The target is a bacterial DUF86 domain-containing protein.

Target sequence: MPKADEVRLRHMLDAGREALGYVQGRSRADLESDTMLARAVVRCLEIIGEAAARTSEATRSRYNQVPWAEMVGMRNSLIHAYFDIDLDTVWATLMDDLPPLIAKVEAILAAAHASGS

Starting nanobody (VHH), numbered sequentially along the chain: DVQLVESGGGLVQPGGSLRLSCAASGRTFSDYIMGWFRQAPGKEREFVVAIRSSGRTVDAVSLEGRFTISRDNAKNTVYLQINSLRPEDTAVYYCASRSVFSIIKIPPPKYYDYWGQGTLVTVSS

Predicted structure:
């Protein structure tokens, strides 16, 4: 795996952990009532999608268990349709989709370290 | 990669109920958002309802809650319970799947990667 792609996976991991940290002890309703929280979480999701967009095709093909195209599409939607963002769907993404992604990226990076990327 | 097979369609009377099944095979069921679409003659496919592996659901507002989706991850199967059937519910019903990280509440059909061949529901008129 190219070193640049390893860095992108680390950015993705860091942003994912940050987003989950922001919502720890919070609820779906907090995304609606706390505009600063909502913006912070959305920014983390944008960073994840940007990292995915910059990852090489070779790496995407190698680790196709990661939903690369969907993450890129998510980032594009967040940037171009901000006022149409559905907070129920953002919350579902944080609760359902993000923890498995973090686990997958952790495993990819661990395997790359063990083989001397 | 994923194969989806619908069953349970048929002819029903108005006011009746029907339960559709969608069996998934070929890969990990739990990594997908599962949905039902329908297509009446001469119309475009329209969204009915979707369910995440967590059990979170979203449904089309126009269907007035008559359609209930459920998911059995152990059997790799999704169900659609259709109640209070009306003649306008006559359509081919399609099971579909898409990957996670969609922030679009009701994505158009082009965002779904795998589709079944459909099962016909006919409500007598």
């Amino acid at each position: 795996m190219p070193k640049a792609d390893e860095v992108r996976l680390r950015h993705m991991l860091d942003a994912g952990r940050e987003a989950l940290g922001y919502v720890q002890g919070r609820s779906r309703a907090d995304l609606e009532s706390d505009t600063m929280l909502a913006r912070a979480v959305v920014r983390c999701l944008e960073i994840i999608g940007e990292a995915a967009a910059r990852t090489s095709e070779a790496t995407r093909s190698r680790y196709n268990q990661v939903p690369w195209a969907e993450m890129v599409g998510m980032r594009n939607s967040l940037i171009h349709a901000y006022f149409d963002i559905d907070l129920d769907t953002v919350w579902a993404t944080l609760m359902d989709d993000l923890p498995p992604l973090i686990a997958k990226v952790e495993a990819i990076l661990a395997a790359a370290h063990a083989s001397g990327s | 990669d994923v194969q989806l097979v619908e069953s349970g369609g048929g002819l029903v009377q108005p006011g009746g109920s029907l339960r559709l099944s969608c069996a998934a095979s070929g890969r990990t069921f739990s990594d997908y958002i599962m949905g039902w679409f329908r297509q009446a003659p001469g119309k475009e496919r329209e969204f009915v309802v979707a369910i995440r592996s967590s059990g979170r659901t979203v449904d089309a507002v126009s269907l007035e809650g008559r359609f209930t989706i459920s998911r059995d991850n152990a059997k790799n199967t999704v169900y659609l319970q259709i109640n209070s059937l009306r003649p306008e519910d006559t359509a081919v019903y399609y099971c579909a799947s898409r990957s996670v990280f969609s922030i679009i509440k009701i994505p158009p059909p082009k965002y779904y990667d795998y589709w079944g061949q459909g099962t016909l529901v006919t409500v007598s008129s």

All structures and binding outcomes described here are computed predictions, not measurements.

## Variant 1: Phe101→Leu + Ile103→Gly

Both substitutions lie in the binder's CDR3 loop. Phe101 nestles among the target's Pro67, Glu70, Met71, Met74, Thr93, Asp97, Leu98 and Leu101, while Ile103 rests against Met74, Ser77 and Leu78. After these changes, the binder likely binds far more loosely than the starting design, which remains the template for further substitutions. No reliable binding arrangement emerges, plausibly because smaller side chains leave a largely hydrophobic surface unfilled.

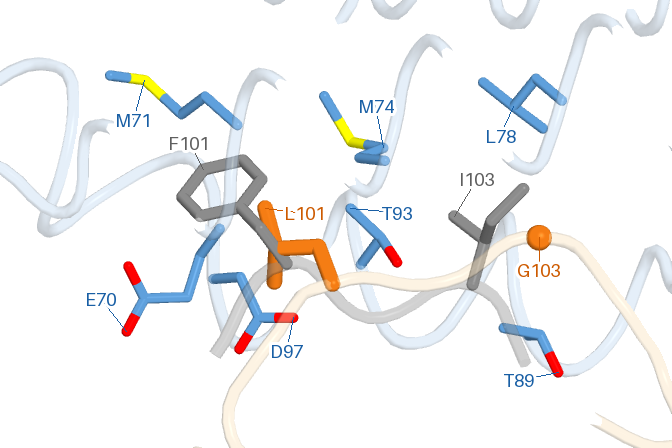
Phe101→Leu + Ile103→Gly, with old side chains gray, new ones orange, and target residues including Met71, Met74 and Leu78 blue. In every panel, a dashed line is a polar contact in that particular model; the discussion ignores those that don't recur across predictions.

## Variant 2: Phe101→Val

Here only Phe101 changes, trading its ring among the target's helices for a short, branched side chain. The binder is likely much looser than the template. Its position becomes uncertain, suggesting that hydrophobicity is not enough without the ring's reach.

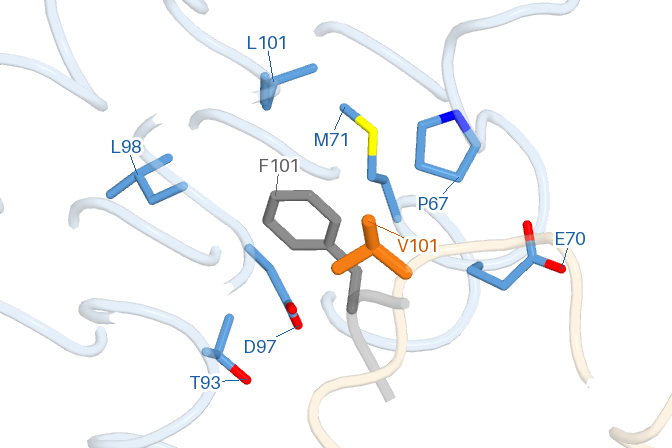
Phe101→Val, overlaid on the template's pose, near the target's Pro67, Met71 and Leu101.

## Variant 3: Arg52→Gly + Arg56→Ile

In CDR2, Arg52 and Arg56 form salt bridges with the target's Asp97 and Asp96, respectively, and both touch its Ala92. If both are replaced, the binder is expected to bind far worse. It finds no convincing placement, probably because neutral residues cannot complement this acidic patch.

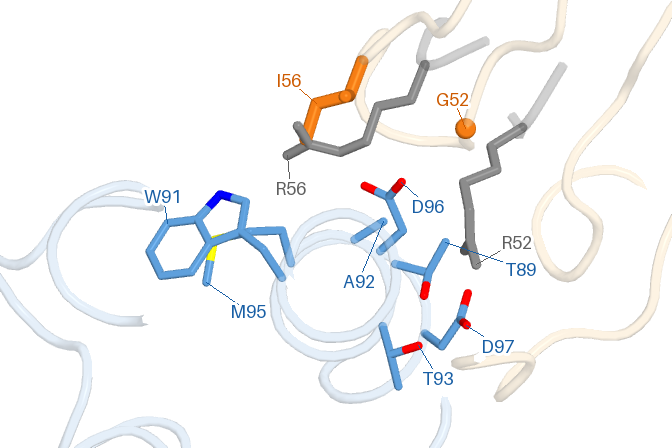
Arg52→Gly + Arg56→Ile beside the target's Ala92, Asp96 and Asp97.

## Variant 4: Arg52→Lys + Ile103→Gly

Arg52 pairs with the target's Asp97, and Ile103 covers its Met74 and Leu78. Set against the template, this variant has greatly inferior predicted binding. Its contacts are unresolved. Lysine keeps the charge but offers fewer hydrogen bonds, and glycine removes hydrophobic packing, so either could be responsible.

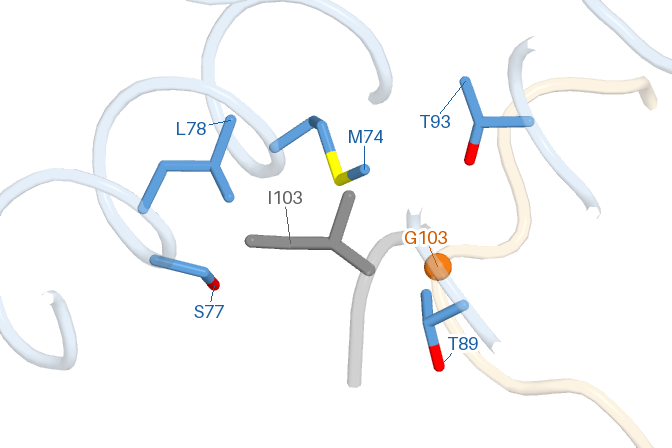
Ile103→Gly near the target's Met74, Ser77 and Leu78.

## Variant 5: Ser99→Asn + Lys105→His

In CDR3, Ser99 touches the target's Glu70, and Lys105 lies against its Asp86. For this pair, predicted binding is much lower. No dependable complex results. Extra bulk at 99 or reduced positive charge at 105 may suit these acidic neighbours poorly.

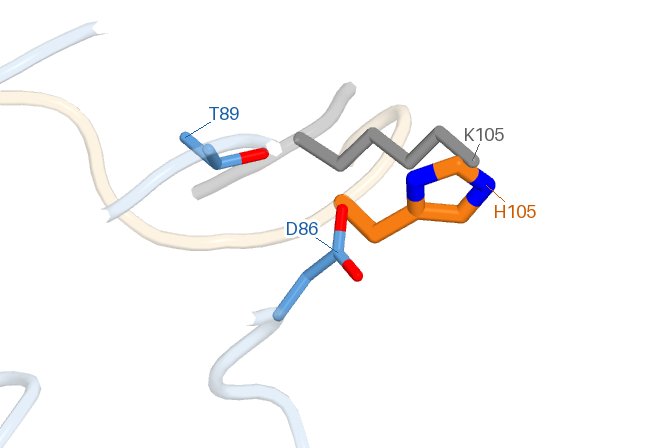
Lys105→His beside the target's Asp86 and Thr89.

## Variant 6: Ser102→His + Lys105→Phe

CDR3's Ser102 only grazes the target's Thr89 and Thr93, while Lys105 meets its Asp86. These substitutions are predicted to render the binder far less sticky. Its placement is unclear, though the rigid rings may crowd the loop.

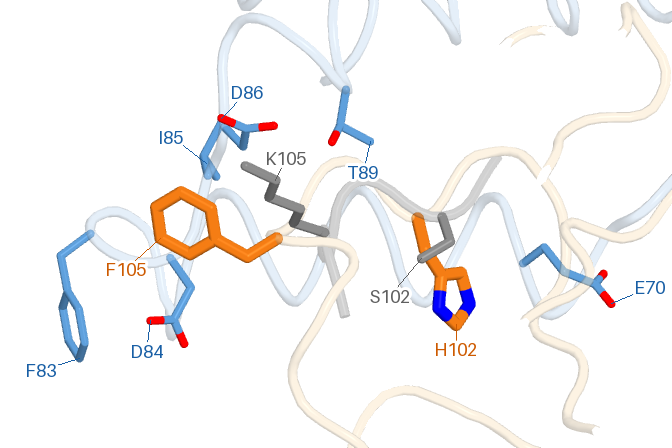
Ser102→His + Lys105→Phe with the target's Asp84, Asp86 and Thr89.

## Variant 7: Ile103→Tyr

Ile103, lying on the target's Met74, Ser77 and Leu78, becomes aromatic. After this substitution, the binder likely binds far more loosely. With no clear bound geometry, a reasonable guess is that tyrosine is too bulky for the space isoleucine occupies.

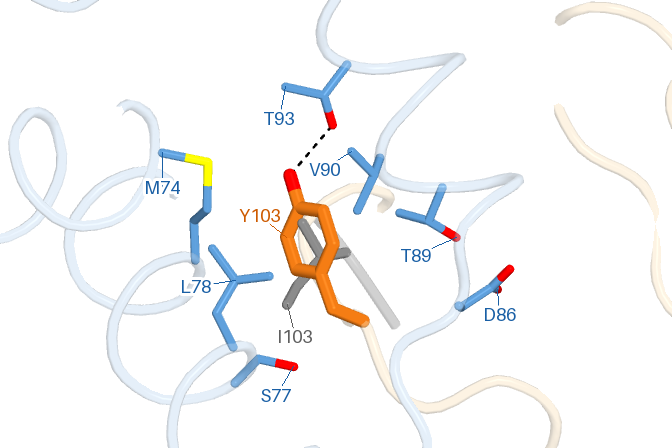
Ile103→Tyr among the target's Met74, Leu78 and Val90.

## Variant 8: Arg52→Lys + Ser102→Arg

Arg52 bridges to the target's Asp97, while Ser102 skims its Thr89 and Thr93. This variant is likely much looser than the template, and cannot be placed reliably. Adding positive charge near an acidic surface apparently does not suffice, as shape and position probably matter too.

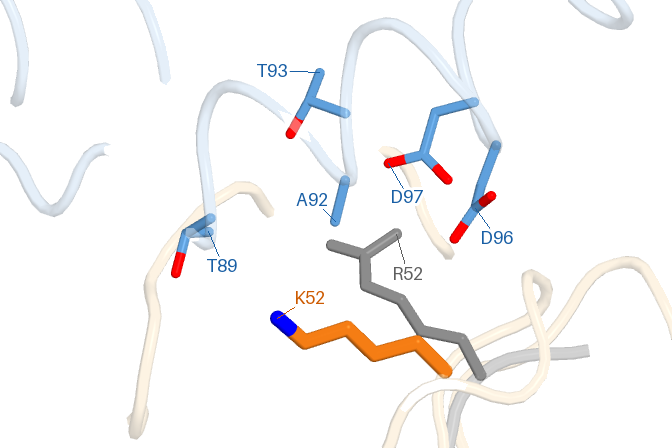
Arg52→Lys, overlaid on the template's pose, near the target's Ala92, Asp96 and Asp97.

## Variant 9: Phe101→Leu + Ile103→Asn

Phe101 and Ile103 share the hydrophobic surface around the target's Met74. If both substitutions are made, the binder is expected to bind far worse. No trustworthy interface appears. Losing the ring, placing a polar amide against nonpolar residues, or both could explain this.

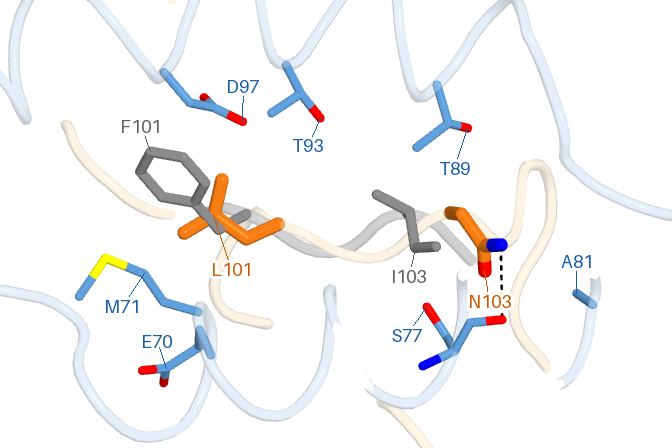
Phe101→Leu + Ile103→Asn with the target's Met71, Ser77 and Thr93.

## Variant 10: Ile104→Arg

Ile104 in CDR3 makes only glancing contact with the target's Thr89. Set against the template, the variant has superior predicted binding.

Arg104 forms a salt bridge with the target's Asp84, a hydrogen bond to Ser77 and a backbone hydrogen bond to Thr89. Next door, the binder's Ile103 gains a backbone-to-backbone hydrogen bond with the target's Asp86. The long, positive side chain probably helps by reaching polar partners that isoleucine cannot use. This variant becomes the template.

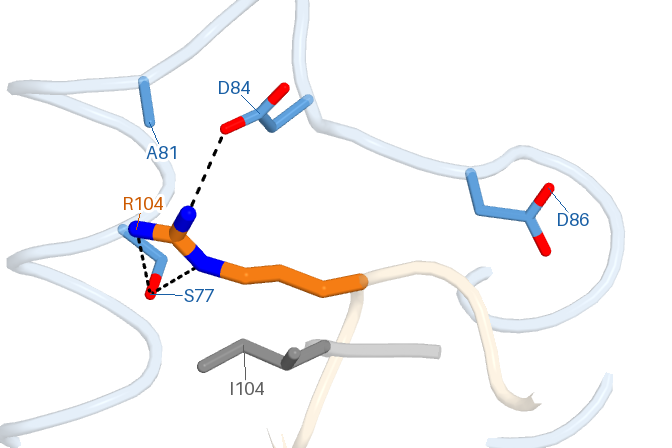
Ile104→Arg near the target's Ser77, Asp84 and Asp86.

## Variant 11: Val100→Ile + Lys105→Pro

CDR3's Val100 now touches the target's Pro67 and Asp97, and Lys105 still meets its Asp86. For this pair, predicted binding is higher.

Ile100 additionally reaches the target's Glu70, Pro105 keeps the Asp86 contact, and the binder's Ser102 gains a backbone hydrogen bond to the target's Thr93. Isoleucine may fill more space and proline may stiffen the loop, but their effects cannot be separated. Both join Arg104 in the template.

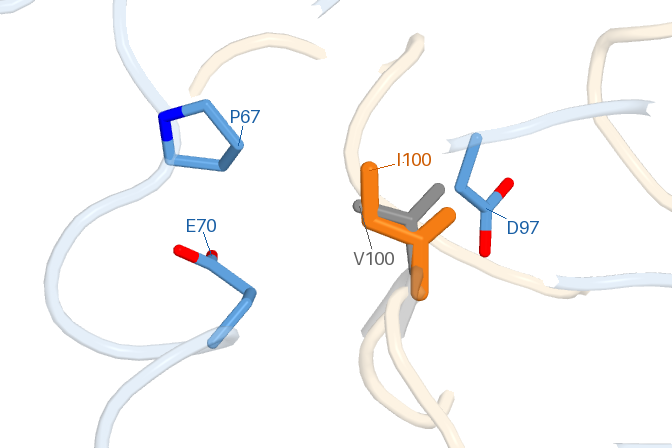
Val100→Ile beside the target's Pro67, Glu70 and Asp97.

## Variant 12: Ile103→Leu

Ile103 now contacts the target's Met74, Ser77, Leu78, Ile85 and Val90. Substituting its isomer is predicted to leave the binder about as sticky as before.

Leu103 trades the target's Ser77 for Leu45 and Thr93, keeping the backbone bond to Asp86. Elsewhere, the binder's Arg52 gains a hydrogen bond to the target's Thr93, while Phe101 loses its backbone bond to Asp97. Gains and losses seem to cancel, and the template keeps isoleucine.

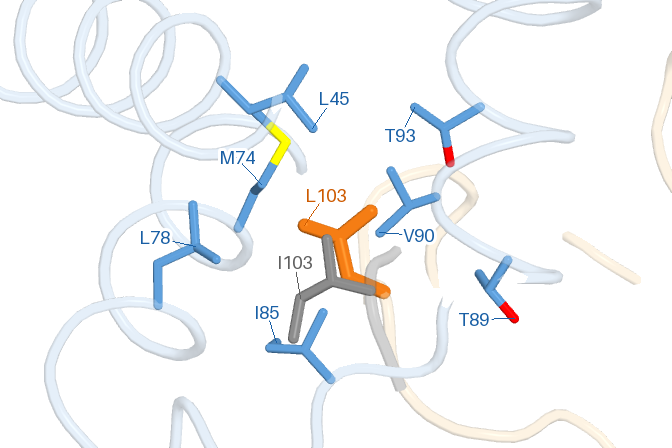
Ile103→Leu among the target's Leu45, Met74, Leu78, Ile85 and Val90.

## Variant 13: Ser99→Asn + Ile100→Val

Ser99 and Ile100 both touch the target's Glu70, and Ile100 also meets its Pro67 and Asp97. After these substitutions, the binder likely binds far more loosely.

Asn99 gains a hydrogen bond to Glu70, but Val100 no longer reaches that residue, and the binder's Ser102 loses its bond to the target's Thr93. These modest changes hardly explain so large a drop. Asn99 is a suspect, having also appeared in variant 5, but is never tested alone.

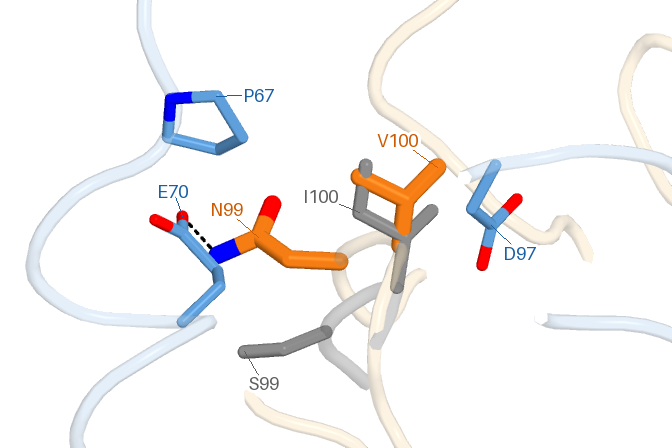
Ser99→Asn + Ile100→Val near the target's Pro67, Glu70 and Asp97.

## Variant 14: Phe101→Tyr + Ile103→Thr

Phe101 sits against the target's Met71 and Met74, and Ile103 against its Leu78, Ile85 and Val90. The variant is likely much looser than the template. No well-defined complex emerges, perhaps because each substitution brings a hydroxyl that is costly to bury among nonpolar residues.

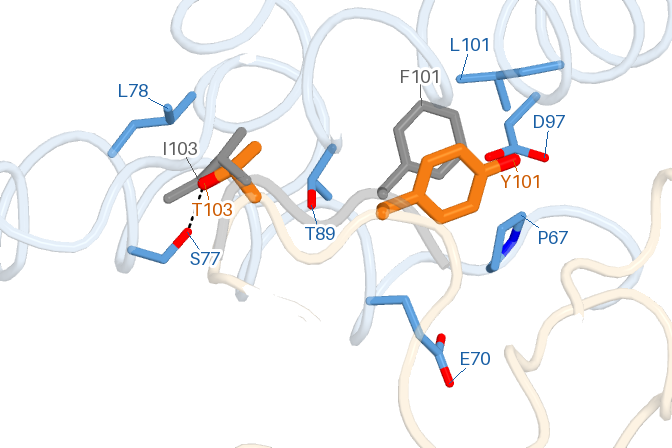
Phe101→Tyr + Ile103→Thr with the target's Pro67, Leu78 and Leu101.

## Variant 15: Ile103→Tyr + Tyr111→His

Ile103 occupies the target's Met74, Leu78, Ile85 and Val90 cluster, whereas CDR3's Tyr111 has no consistent target contact. If both are substituted, the binder is expected to bind far worse.

The binder shifts, and Tyr103 hydrogen-bonds to the backbone of the target's Asp86 but misses Ile85 and Val90. A salt bridge between the binder's Arg27 and the target's Glu70 also disappears. As in variant 7, the ring probably fits poorly, although His111 may contribute.

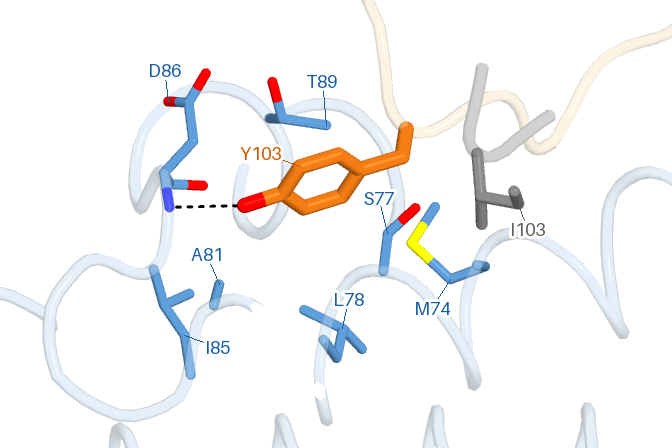
Ile103→Tyr, with the template overlaid on the variant's pose, near the target's Met74, Leu78 and Asp86.

## Variant 16: Ser102→Asp + Ile103→Leu

Ser102 makes a backbone hydrogen bond to the target's Thr93, and Ile103 fills the same hydrophobic cluster as before. Set against the template, this variant has superior predicted binding.

Asp102 loses that bond and only brushes the target's Thr89. Leu103 contacts the target's Met74, Leu78, Ile85, Val90 and Thr93, retaining the backbone bond to Asp86. Because leucine alone changes little, the gain appears to need Asp102, by itself or together with leucine, though the contacts do not show why. Both substitutions are kept.

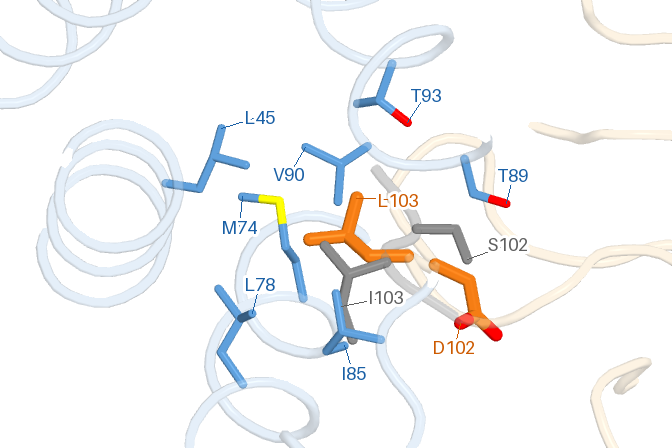
Ser102→Asp + Ile103→Leu among the target's Met74, Leu78, Thr89 and Thr93.

## The best design and what the target favors

The best design carries Val100→Ile + Ser102→Asp + Ile103→Leu + Ile104→Arg + Lys105→Pro. It is predicted to bind far better than the starting nanobody, with a confidently modelled interface.

Final sequence: DVQLVESGGGLVQPGGSLRLSCAASGRTFSDYIMGWFRQAPGKEREFVVAIRSSGRTVDAVSLEGRFTISRDNAKNTVYLQINSLRPEDTAVYYCASRSIFDLRPIPPPKYYDYWGQGTLVTVSS

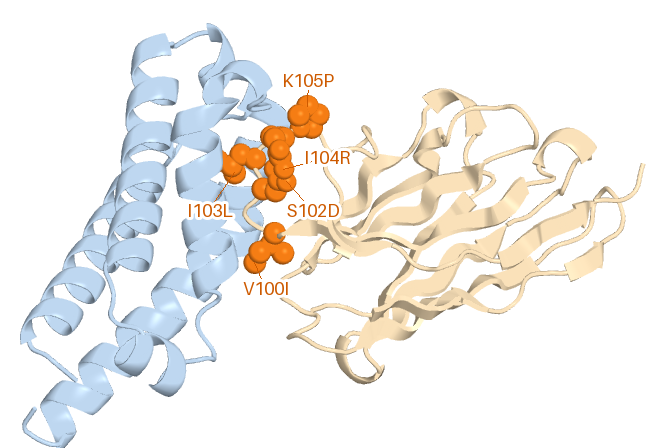
The whole final complex, with the target pale blue, the binder pale orange and side chains that differ from the start as orange spheres.

The predictions favor a hydrophobic centre in CDR3. Binder position 101 prefers phenylalanine against the target's Pro67, Met71, Met74 and Leu101. Position 103 prefers leucine or isoleucine against the target's Met74, Leu78, Ile85 and Val90, with its backbone bonded to Asp86.

Around that centre, they favor arginines facing acidic residues: the binder's Arg52 and Arg56 at the target's Asp96 and Asp97 patch, and Arg104 beside the target's Asp84. Ile100 with Pro105, and Asp102 with Leu103, are supported as pairs, and the small Ser99 is worth retaining.

The clearest things to avoid are valine at 101 and tyrosine at 103. Combined substitutions also argue, less directly, against leucine or tyrosine at 101, glycine or polar residues at 103, asparagine at 99, and replacing the CDR2 arginines.